Scientist: The target is an elongation factor EFG domain-containing protein from Eubacteriales: MAFKIAGSMAFKDAMKKAGGILLEPIMKVIVVVPEDYMGDVIGNINSRRGRIEGMEARSGAQEIRAFVPLSEMFGYATDLRSRTQGRGNYSMEFDHYEQCPKSIQDKVIADAK

The starting antibody Fv, numbered sequentially along each chain, is: VH: QVQLQESGPGLVKPSETLSLTCTVSGFSISNYYWHWVRQAPGKGLEWLGVIRGAAPPKYNTPFTSRLTISVDTSKNQFSLKLSSVTAADTAVYYCARLFSLDGDHWGQGTLVTVSS VL: EIVLTQSPDFQSVTPKEKVTITCRASQSVYILLHWYQQKPDQSPKLLIKHATELQSGIPSRFSGSGSGTDFTLTINSLEAEDAATYYCQQHLQAPYTFGQGTKLEIK

The two are predicted to dock like this:
Amino acid sequence: MAFKIAGSMAFKDAMKKAGGILLEPIMKVIVVVPEDYMGDVIGNINSRRGRIEGMEARSGAQEIRAFVPLSEMFGYATDLRSRTQGRGNYSMEFDHYEQCPKSIQDKVIADAK
Amino acid sequence: QVQLQESGPGLVKPSETLSLTCTVSGFSISNYYWHWVRQAPGKGLEWLGVIRGAAPPKYNTPFTSRLTISVDTSKNQFSLKLSSVTAADTAVYYCARLFSLDGDHWGQGTLVTVSS
Amino acid sequence: EIVLTQSPDFQSVTPKEKVTITCRASQSVYILLHWYQQKPDQSPKLLIKHATELQSGIPSRFSGSGSGTDFTLTINSLEAEDAATYYCQQHLQAPYTFGQGTKLEIK
């Protein structure tokens, strides 16, 4: 069963603790952009700790499939529109949990106090 | 730790089906993309295909008619079947979890020889 | 299909020297290019992901550069243990092809 998660409030509620280790939600993100913007979009996804799964041509555009931690998706809609001059769009849905890096775990714990 | 281990017959007769299984431990198989890669003796790496959960697998073009990759979630395994083999299919076969956030995980590889 | 062509195919190298290996893609793969090291009778080992990102546990003498179609793996101050075969792999689209490999040997 797949869960759809959106927004910054969902991130804090979706974090799970397993065996004293925090798990962070990983989103499957699909970005559709004209080819001219591909390099900037791929670079930005990478800077958000994303990993590109692949891409396929879609009528008049390119579809980029990626996994990105939910915490890195806040503000993405605005950033994508700015980078693509309004021609990019995206969707995301929850995919799975992964162990978050120690630095992220420490920040989340500190922020929750 | 994610650990992958290939298993299956090391010798297969020409025209028969090569069948391998990758057993995954330390992690649930259903969440990721799982790959098969092979390497003929003295040659380079050749990507064969990938599968994730119940989604249709993707295969390297020369293998689309002979290759089947499948998942058995109850055993936490994924498998490769390559039909109508010839000596050209002799290789070390690797299963792998590629392109993960924490890097790659590879099996140790298993040599499959196609010989009469 | 995206073809990756490495250069050179073979290189005999002296310890402590700088080594460069190139990978050229038949079309842009942006930064979706990874580098692997493979020693005899071992599985491939990821060195560099996304063209430039050093994998955890890999010595800092390894570095990657490039984007688009032209990529370079650099070993600054080669060590004896770096004798191996090196492969690039693109991750833009299936089939996720490898380069033909570059074998480094110690002089």
């Amino acid at each position: 069963m797949a869960f759809k998660i959106a927004g910054s409030m969902a991130f804090k509620d979706a974090m799970k603790k397993a065996g004293g280790i925090l798990l962070e939600p990983i989103m499957k993100v699909i970005v559709v952009v004209p080819e001219d913007y591909m390099g900037d979009v791929i670079g930005n996804i990478n800077s958000r700790r994303g990993r590109i799964e692949g891409m396929e041509a879609r009528s008049g555009a390119q579809e980029i499939r990626a996994f990105v931690p939910l915490s890195e998706m806040f503000g993405y809609a605005t950033d994508l529109r700015s980078r693509t001059q309004g021609r990019g769009n995206y969707s995301m849905e929850f995919d799975h949990y992964e162990q978050c890096p120690k630095s992220i775990q420490d920040k989340v714990i500190a922020d929750a106090k | 730790q994610v650990q992958l281990q290939e298993s299956g017959p090391g010798l297969v007769k020409p025209s028969e089906t090569l069948s391998l299984t990758c057993t995954v431990s330390g992690f649930s198989i259903s969440n990721y993309y799982w790959h098969w890669v092979r390497q003929a003796p003295g040659k380079g790496l050749e990507w064969l295909g990938v599968i994730r959960g119940a989604a249709p697998p993707k295969y390297n073009t020369p293998f689309t008619s002979r290759l089947t990759i499948s998942v058995d979630t109850s055993k936490n395994q994924f498998s490769l079947k390559l039909s109508s083999v010839t000596a050209a299919d002799t290789a070390v076969y690797y299963c792998a979890r590629l392109f993960s956030l924490d890097g790659d995980h590879w099996g140790q590889g298993t040599l499959v020889t196609v010989s009469s | 299909e995206i073809v990756l062509t490495q250069s050179p195919d073979f290189q005999s190298v002296t310890p402590k020297e700088k080594v460069t290996i190139t990978c050229r893609a038949s079309q842009s793969v942006y930064i979706l290019l990874h580098w692997y090291q493979q020693k005899p009778d071992q599985s491939p080992k990821l060195l560099i992901k996304h063209a430039t990102e050093l994998q955890s546990g890999i010595p800092s003498r390894f570095s990657g550069s490039g984007s688009g179609t032209d990529f370079t793996l650099t070993i600054n101050s080669l060590e004896a243990e770096d004798a191996a075969t090196y492969y690039c792999q693109q991750h833009l689209q299936a089939p996720y092809t490898f380069g033909q490999g570059t074998k480094l040997e110690i002089k």

All structures and binding effects here are computed, not measured.

Do light-chain Y30L and L92W raise predicted binding?

Colleague: They don't; they lower it sharply. Light-chain Y30 rests against target M38, G39 and I42, while light-chain L92 meets target M55. The variant has no reliable pose, and either mutation could be responsible.

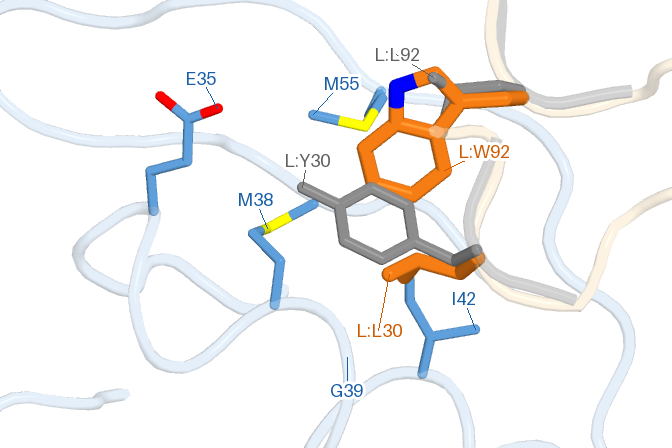
Light-chain Y30L and L92W overlaid on the earlier pose, with old side chains gray, new ones orange and target residues, including M38, I42 and M55, blue. Throughout, dashed lines are the polar contacts of just the one model drawn; the text follows the consensus of the predictions, so the two can differ.

Scientist: Are heavy-chain S100E and L101H with light-chain E53S a gain, a loss or neutral?

Colleague: A large predicted loss. The mutated sites include heavy-chain L101, which lies against target R51 and E98, and light-chain E53, which hydrogen-bonds to target N46. The new contacts are uncertain.

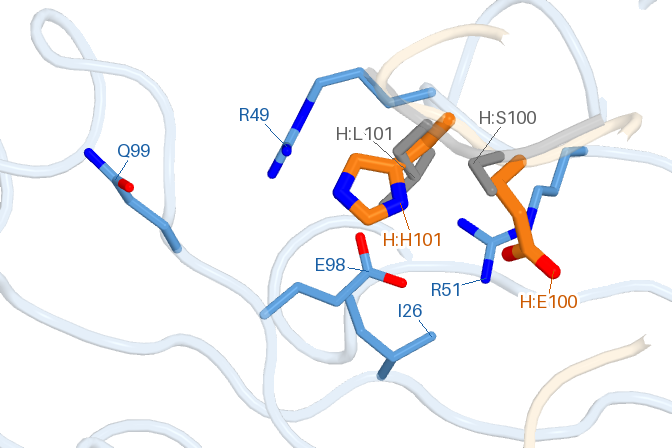
Heavy-chain S100E and L101H overlaid on the earlier pose, near target R51 and E98.

Scientist: What would you anticipate from heavy-chain Y33F and S100G?

Colleague: A predicted improvement, making this the working design. Heavy-chain F33 still contacts target E53 and F67 but loses the hydroxyl's hydrogen bond to that glutamate. Heavy-chain R52 gains target F67, while several other contacts disappear, so the benefit has no clear explanation.

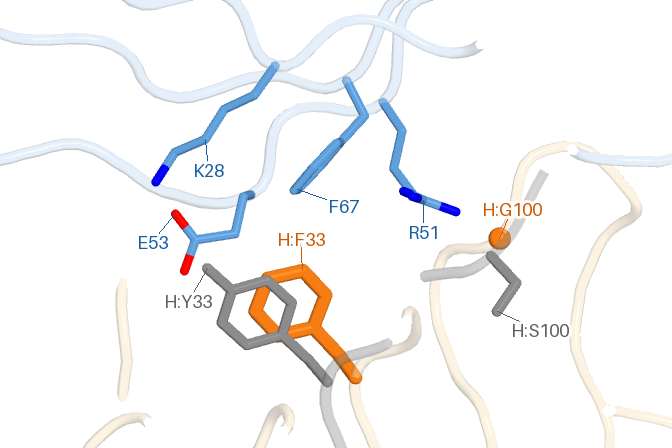
Heavy-chain Y33F and S100G near target R51, E53 and F67.

Scientist: Do heavy-chain Y32H and light-chain Y30D strengthen binding?

Colleague: No, predicted binding falls steeply, with no dependable pose. Heavy-chain Y32 normally touches target E98, and the light-chain aspartate may be a poor neighbor for nonpolar target M38 and I42.

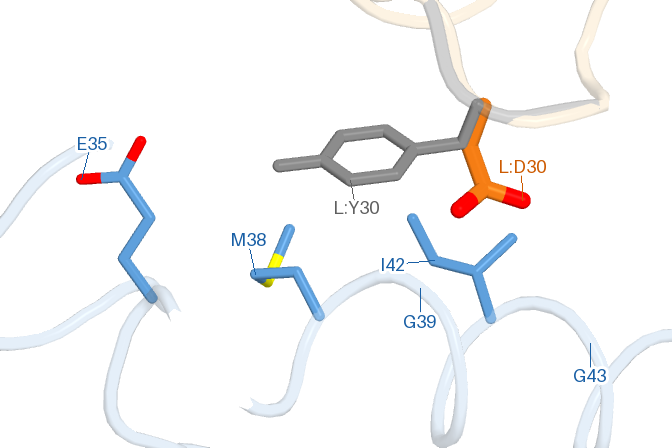
Light-chain Y30D overlaid on the earlier pose, beside target M38, G39 and I42.

Scientist: How would you label heavy-chain F99N and L101F with light-chain Y30F?

Colleague: A predicted gain, and all three carry forward. Heavy-chain F99 only grazes target R51, whereas asparagine adds backbone-involving hydrogen bonds with target R51 and I52. Heavy-chain 101 trades target R49 for I26, R51, F67, P69 and E98, a broad patch that plausibly suits a flat ring. Light-chain F30 keeps the tyrosine's contacts.

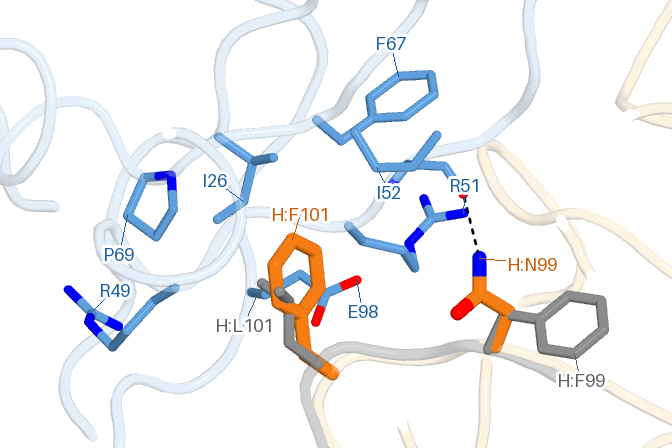
Heavy-chain F99N and L101F near target I26, R51, I52 and F67.

Scientist: What do you expect from heavy-chain R52S and light-chain L92Q?

Colleague: A steep predicted decline. Serine cannot reproduce the arginine's salt bridge to target D95, and glutamine puts a polar group where leucine meets target M55. Without a trustworthy pose, these remain possible causes.

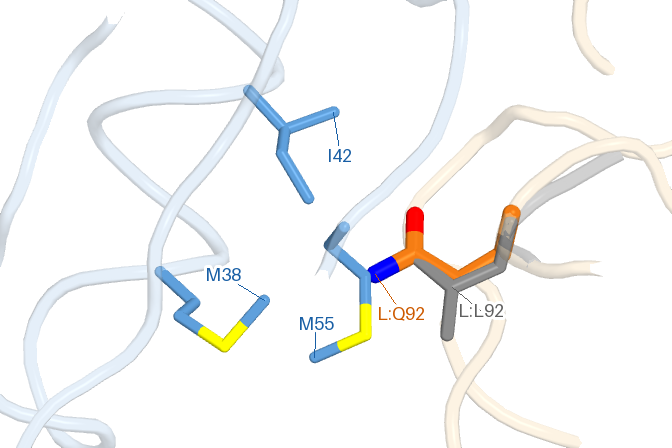
Light-chain L92Q overlaid on the earlier pose, beside target M55.

Scientist: Do heavy-chain F33Y and N99Q raise binding?

Colleague: No, it is predicted to drop greatly. Tyrosine keeps the contacts with target E53 and F67, but glutamine loses the hydrogen bonds to target R51 and I52, perhaps because it is too long.

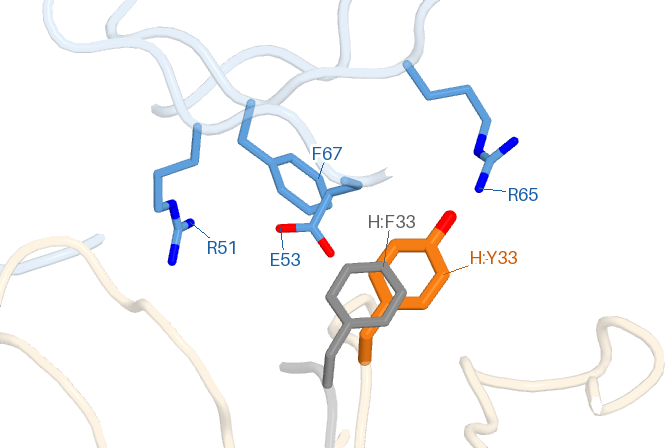
Heavy-chain F33Y near target E53 and F67.

Scientist: Gain, loss or neutral for heavy-chain R52L with light-chain H91M?

Colleague: A large predicted loss, with placement unresolved. Light-chain H91 only brushes target I52 and E53, so suspicion falls on removing the salt bridge to target D95, though this round doesn't isolate it.

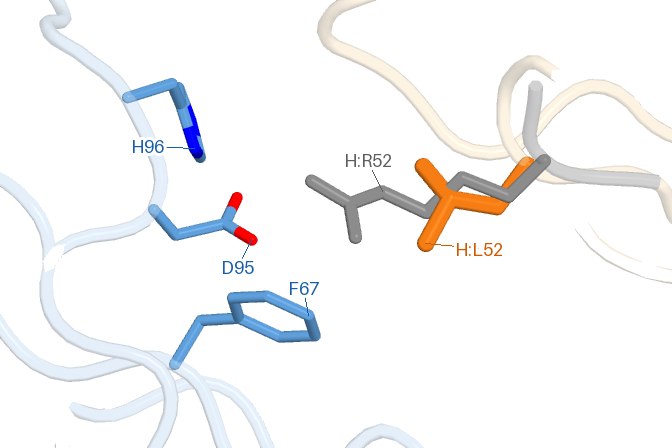
Heavy-chain R52L overlaid on the earlier pose, near target F67 and D95.

Scientist: What should follow from heavy-chain F33N with light-chain L32W and Y96N?

Colleague: A severe predicted decline, without a settled pose. Two aromatics touching target E53 are removed, and tryptophan may crowd the spot where leucine meets target I42 and I52.

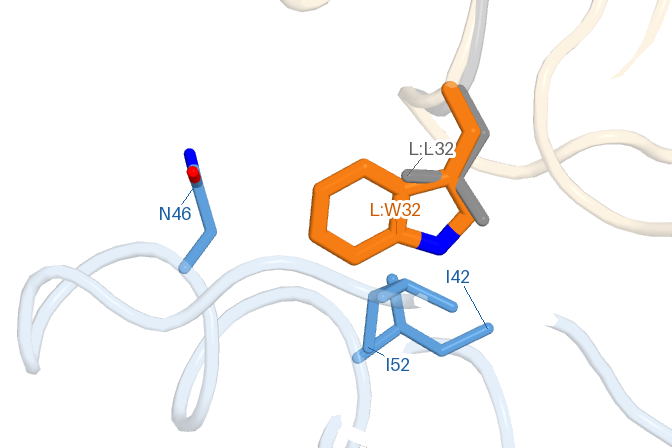
Light-chain L32W overlaid on the earlier pose, near target I42, N46 and I52.

Scientist: Do heavy-chain F33Y, N99F and F101L improve binding?

Colleague: They don't; modelled binding is far weaker. Tyrosine regains its hydrogen bond to target E53, but heavy-chain 99 loses its hydrogen bonds, and leucine retreats from the broad patch to target R49.

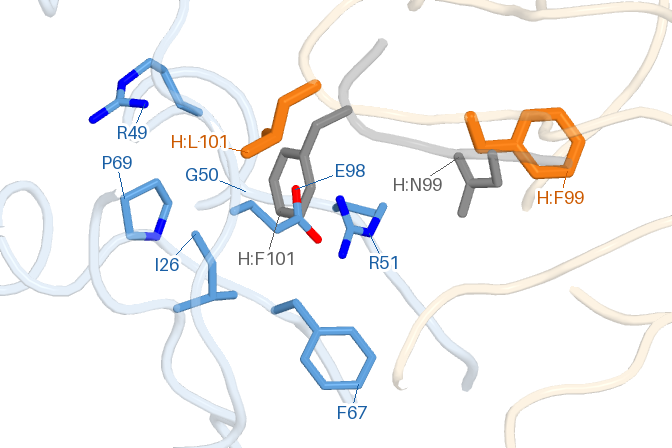
Heavy-chain N99F and F101L near target R49, R51 and F67.

Scientist: Which label fits heavy-chain F101S with light-chain L92S?

Colleague: A predicted loss. Heavy-chain S101 merely skims target R51, and light-chain S92 keeps its backbone hydrogen bond to target M55 but loses the packing. Serine seems too small to cover these surfaces.

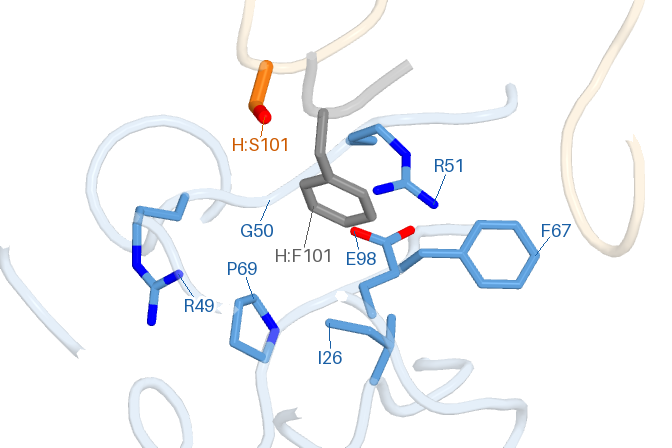
Heavy-chain F101S near target I26, R51 and P69.

Scientist: What would you anticipate from heavy-chain F33G and F101D?

Colleague: A large predicted decline, with no reliable placement. Both rings touching target F67 are gone, and aspartate might also repel target E98.

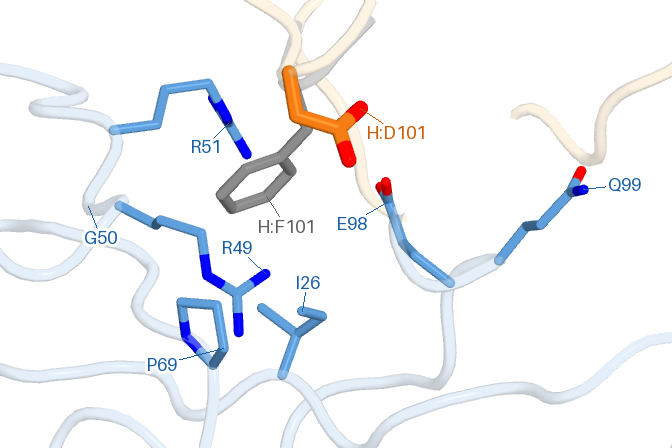
Heavy-chain F101D overlaid on the earlier pose, near target R51 and E98.

Scientist: Do heavy-chain A55E and light-chain Q93K raise predicted binding?

Colleague: They do, and both join the working design. Alanine has no consistent partner, whereas glutamate forms a salt bridge with target R65. Light-chain 93 touches target M55 either way. The new charge pair may explain the gain, despite lost light-chain hydrogen bonds to target E53 and M55.

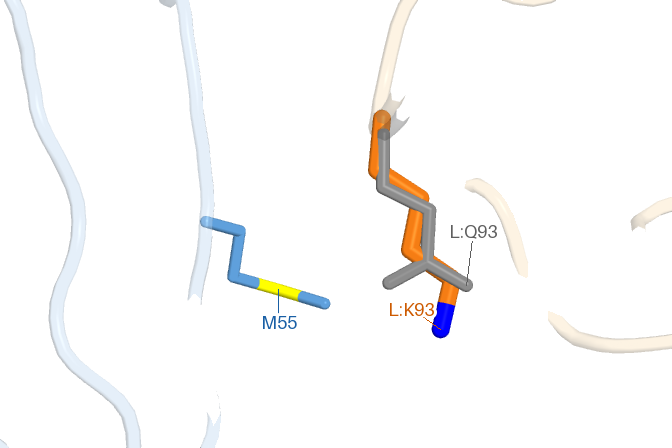
Light-chain Q93K beside target M55.

Scientist: Gain, loss or neutral for heavy-chain Y32K, R52Y and N99D?

Colleague: A predicted loss. Lysine gives up the ring's packing against target H96 and E98, and tyrosine replaces the salt bridge to target D95 with a hydrogen bond. Aspartate pairs with target R51 but loses hydrogen bonds to target I52 and E53. New salt bridges apparently don't compensate.

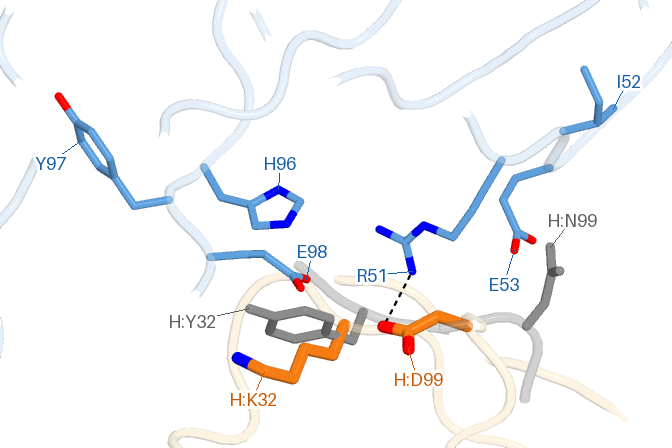
Heavy-chain Y32K and N99D near target R51, H96 and E98.

Scientist: What do you expect from heavy-chain G100A and F101W?

Colleague: Essentially no predicted change, so the working design stays. Alanine, like glycine, hardly reaches target R51. Tryptophan loses target F67 and P69 but leans on target R49 and hydrogen-bonds to its backbone, possibly an even trade.

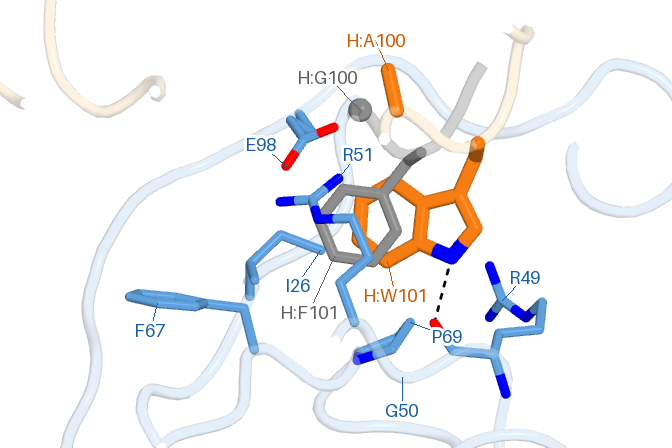
Heavy-chain G100A and F101W near target R49, R51 and P69.

Scientist: Do heavy-chain F101Y and light-chain H91N strengthen binding?

Colleague: No, they are predicted to weaken it. Tyrosine exchanges target R51 and F67 for target R49 and P101, perhaps to accommodate its hydroxyl. Light-chain 91 remains marginal.

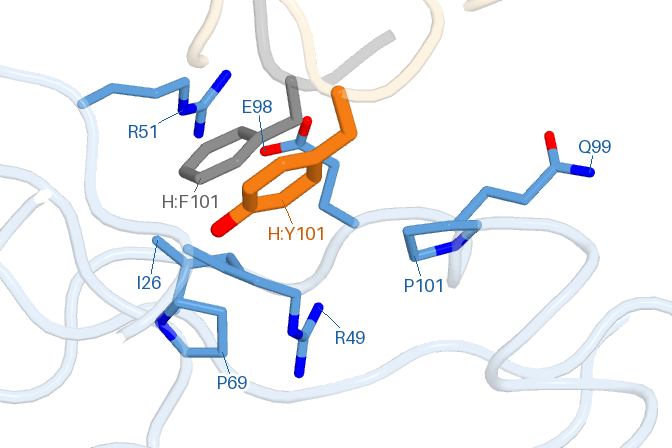
Heavy-chain F101Y near target R49, E98 and P101.

Scientist: How would you label heavy-chain E55A with N99F?

Colleague: A large predicted loss. Alanine drops the salt bridge to target R65, and phenylalanine forfeits the hydrogen bonds to target R51, I52 and E53. New bonds to target H96 seem insufficient to offset that.

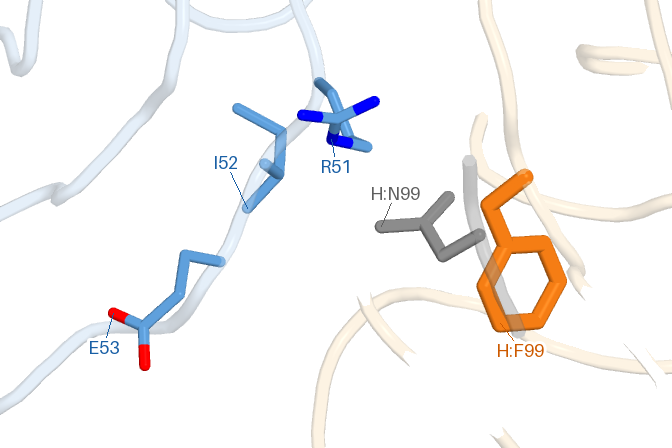
Heavy-chain N99F beside target R51, I52 and E53.

Scientist: What should follow from heavy-chain E55M and F101W?

Colleague: A predicted decline. Methionine cannot form the salt bridge to target R65, and tryptophan here rests only on target E98. Its earlier tolerance points toward the missing charge, although that round also includes heavy-chain G100A.

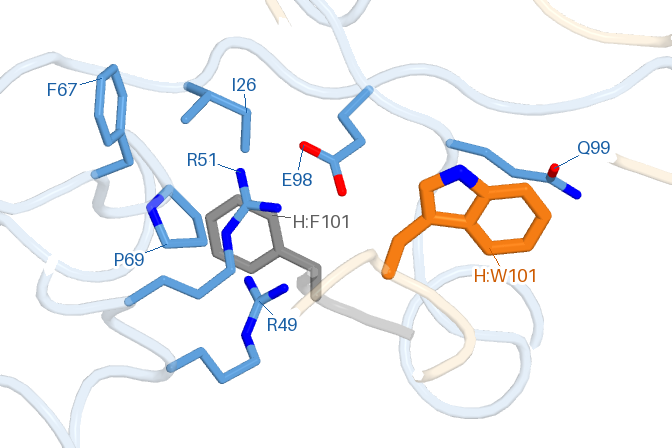
Heavy-chain F101W near target I26, R51 and E98.

Scientist: Which design comes out best?

Colleague: The one with heavy-chain Y33F, A55E, F99N, S100G and L101F, plus light-chain Y30F and Q93K. Its interface is confidently modelled, and its predicted binding is far better than the start's: VH: QVQLQESGPGLVKPSETLSLTCTVSGFSISNYFWHWVRQAPGKGLEWLGVIRGAEPPKYNTPFTSRLTISVDTSKNQFSLKLSSVTAADTAVYYCARLNGFDGDHWGQGTLVTVSS VL: EIVLTQSPDFQSVTPKEKVTITCRASQSVFILLHWYQQKPDQSPKLLIKHATELQSGIPSRFSGSGSGTDFTLTINSLEAEDAATYYCQQHLKAPYTFGQGTKLEIK

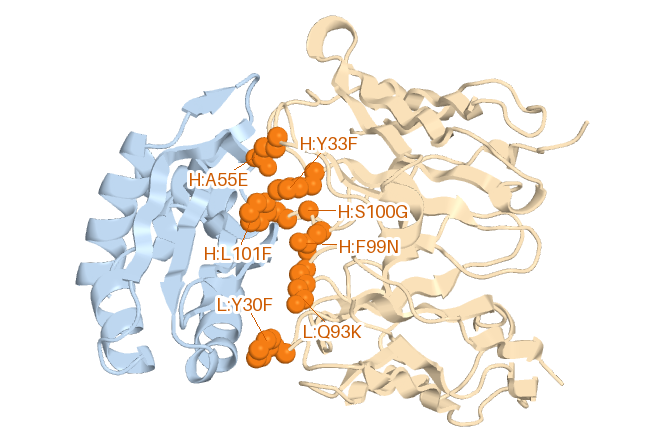
The final complex, with the target pale blue, the binder pale orange and mutated side chains as orange spheres.

Scientist: So what does this target want from a binder?

Colleague: The predictions favor aromatic packing around well-placed polar groups. On the heavy chain, that means phenylalanine at 101 over target I26, R51, F67 and P69, rings at 32 and 33, and a compact asparagine at 99 along target R51 to E53. They also favor complementary charges, with heavy-chain R52 facing target D95 and heavy-chain E55 facing target R65.

On the light chain, they favor a ring at 30 against target M38, G39 and I42, leucines at 32 and 92, and hydrogen-bonding side chains at 50 and 53 for target N46.

They disfavor replacing those rings with small or charged residues, enlarging heavy-chain N99, or removing either salt bridge. Since every round combines mutations, these individual preferences remain inferences.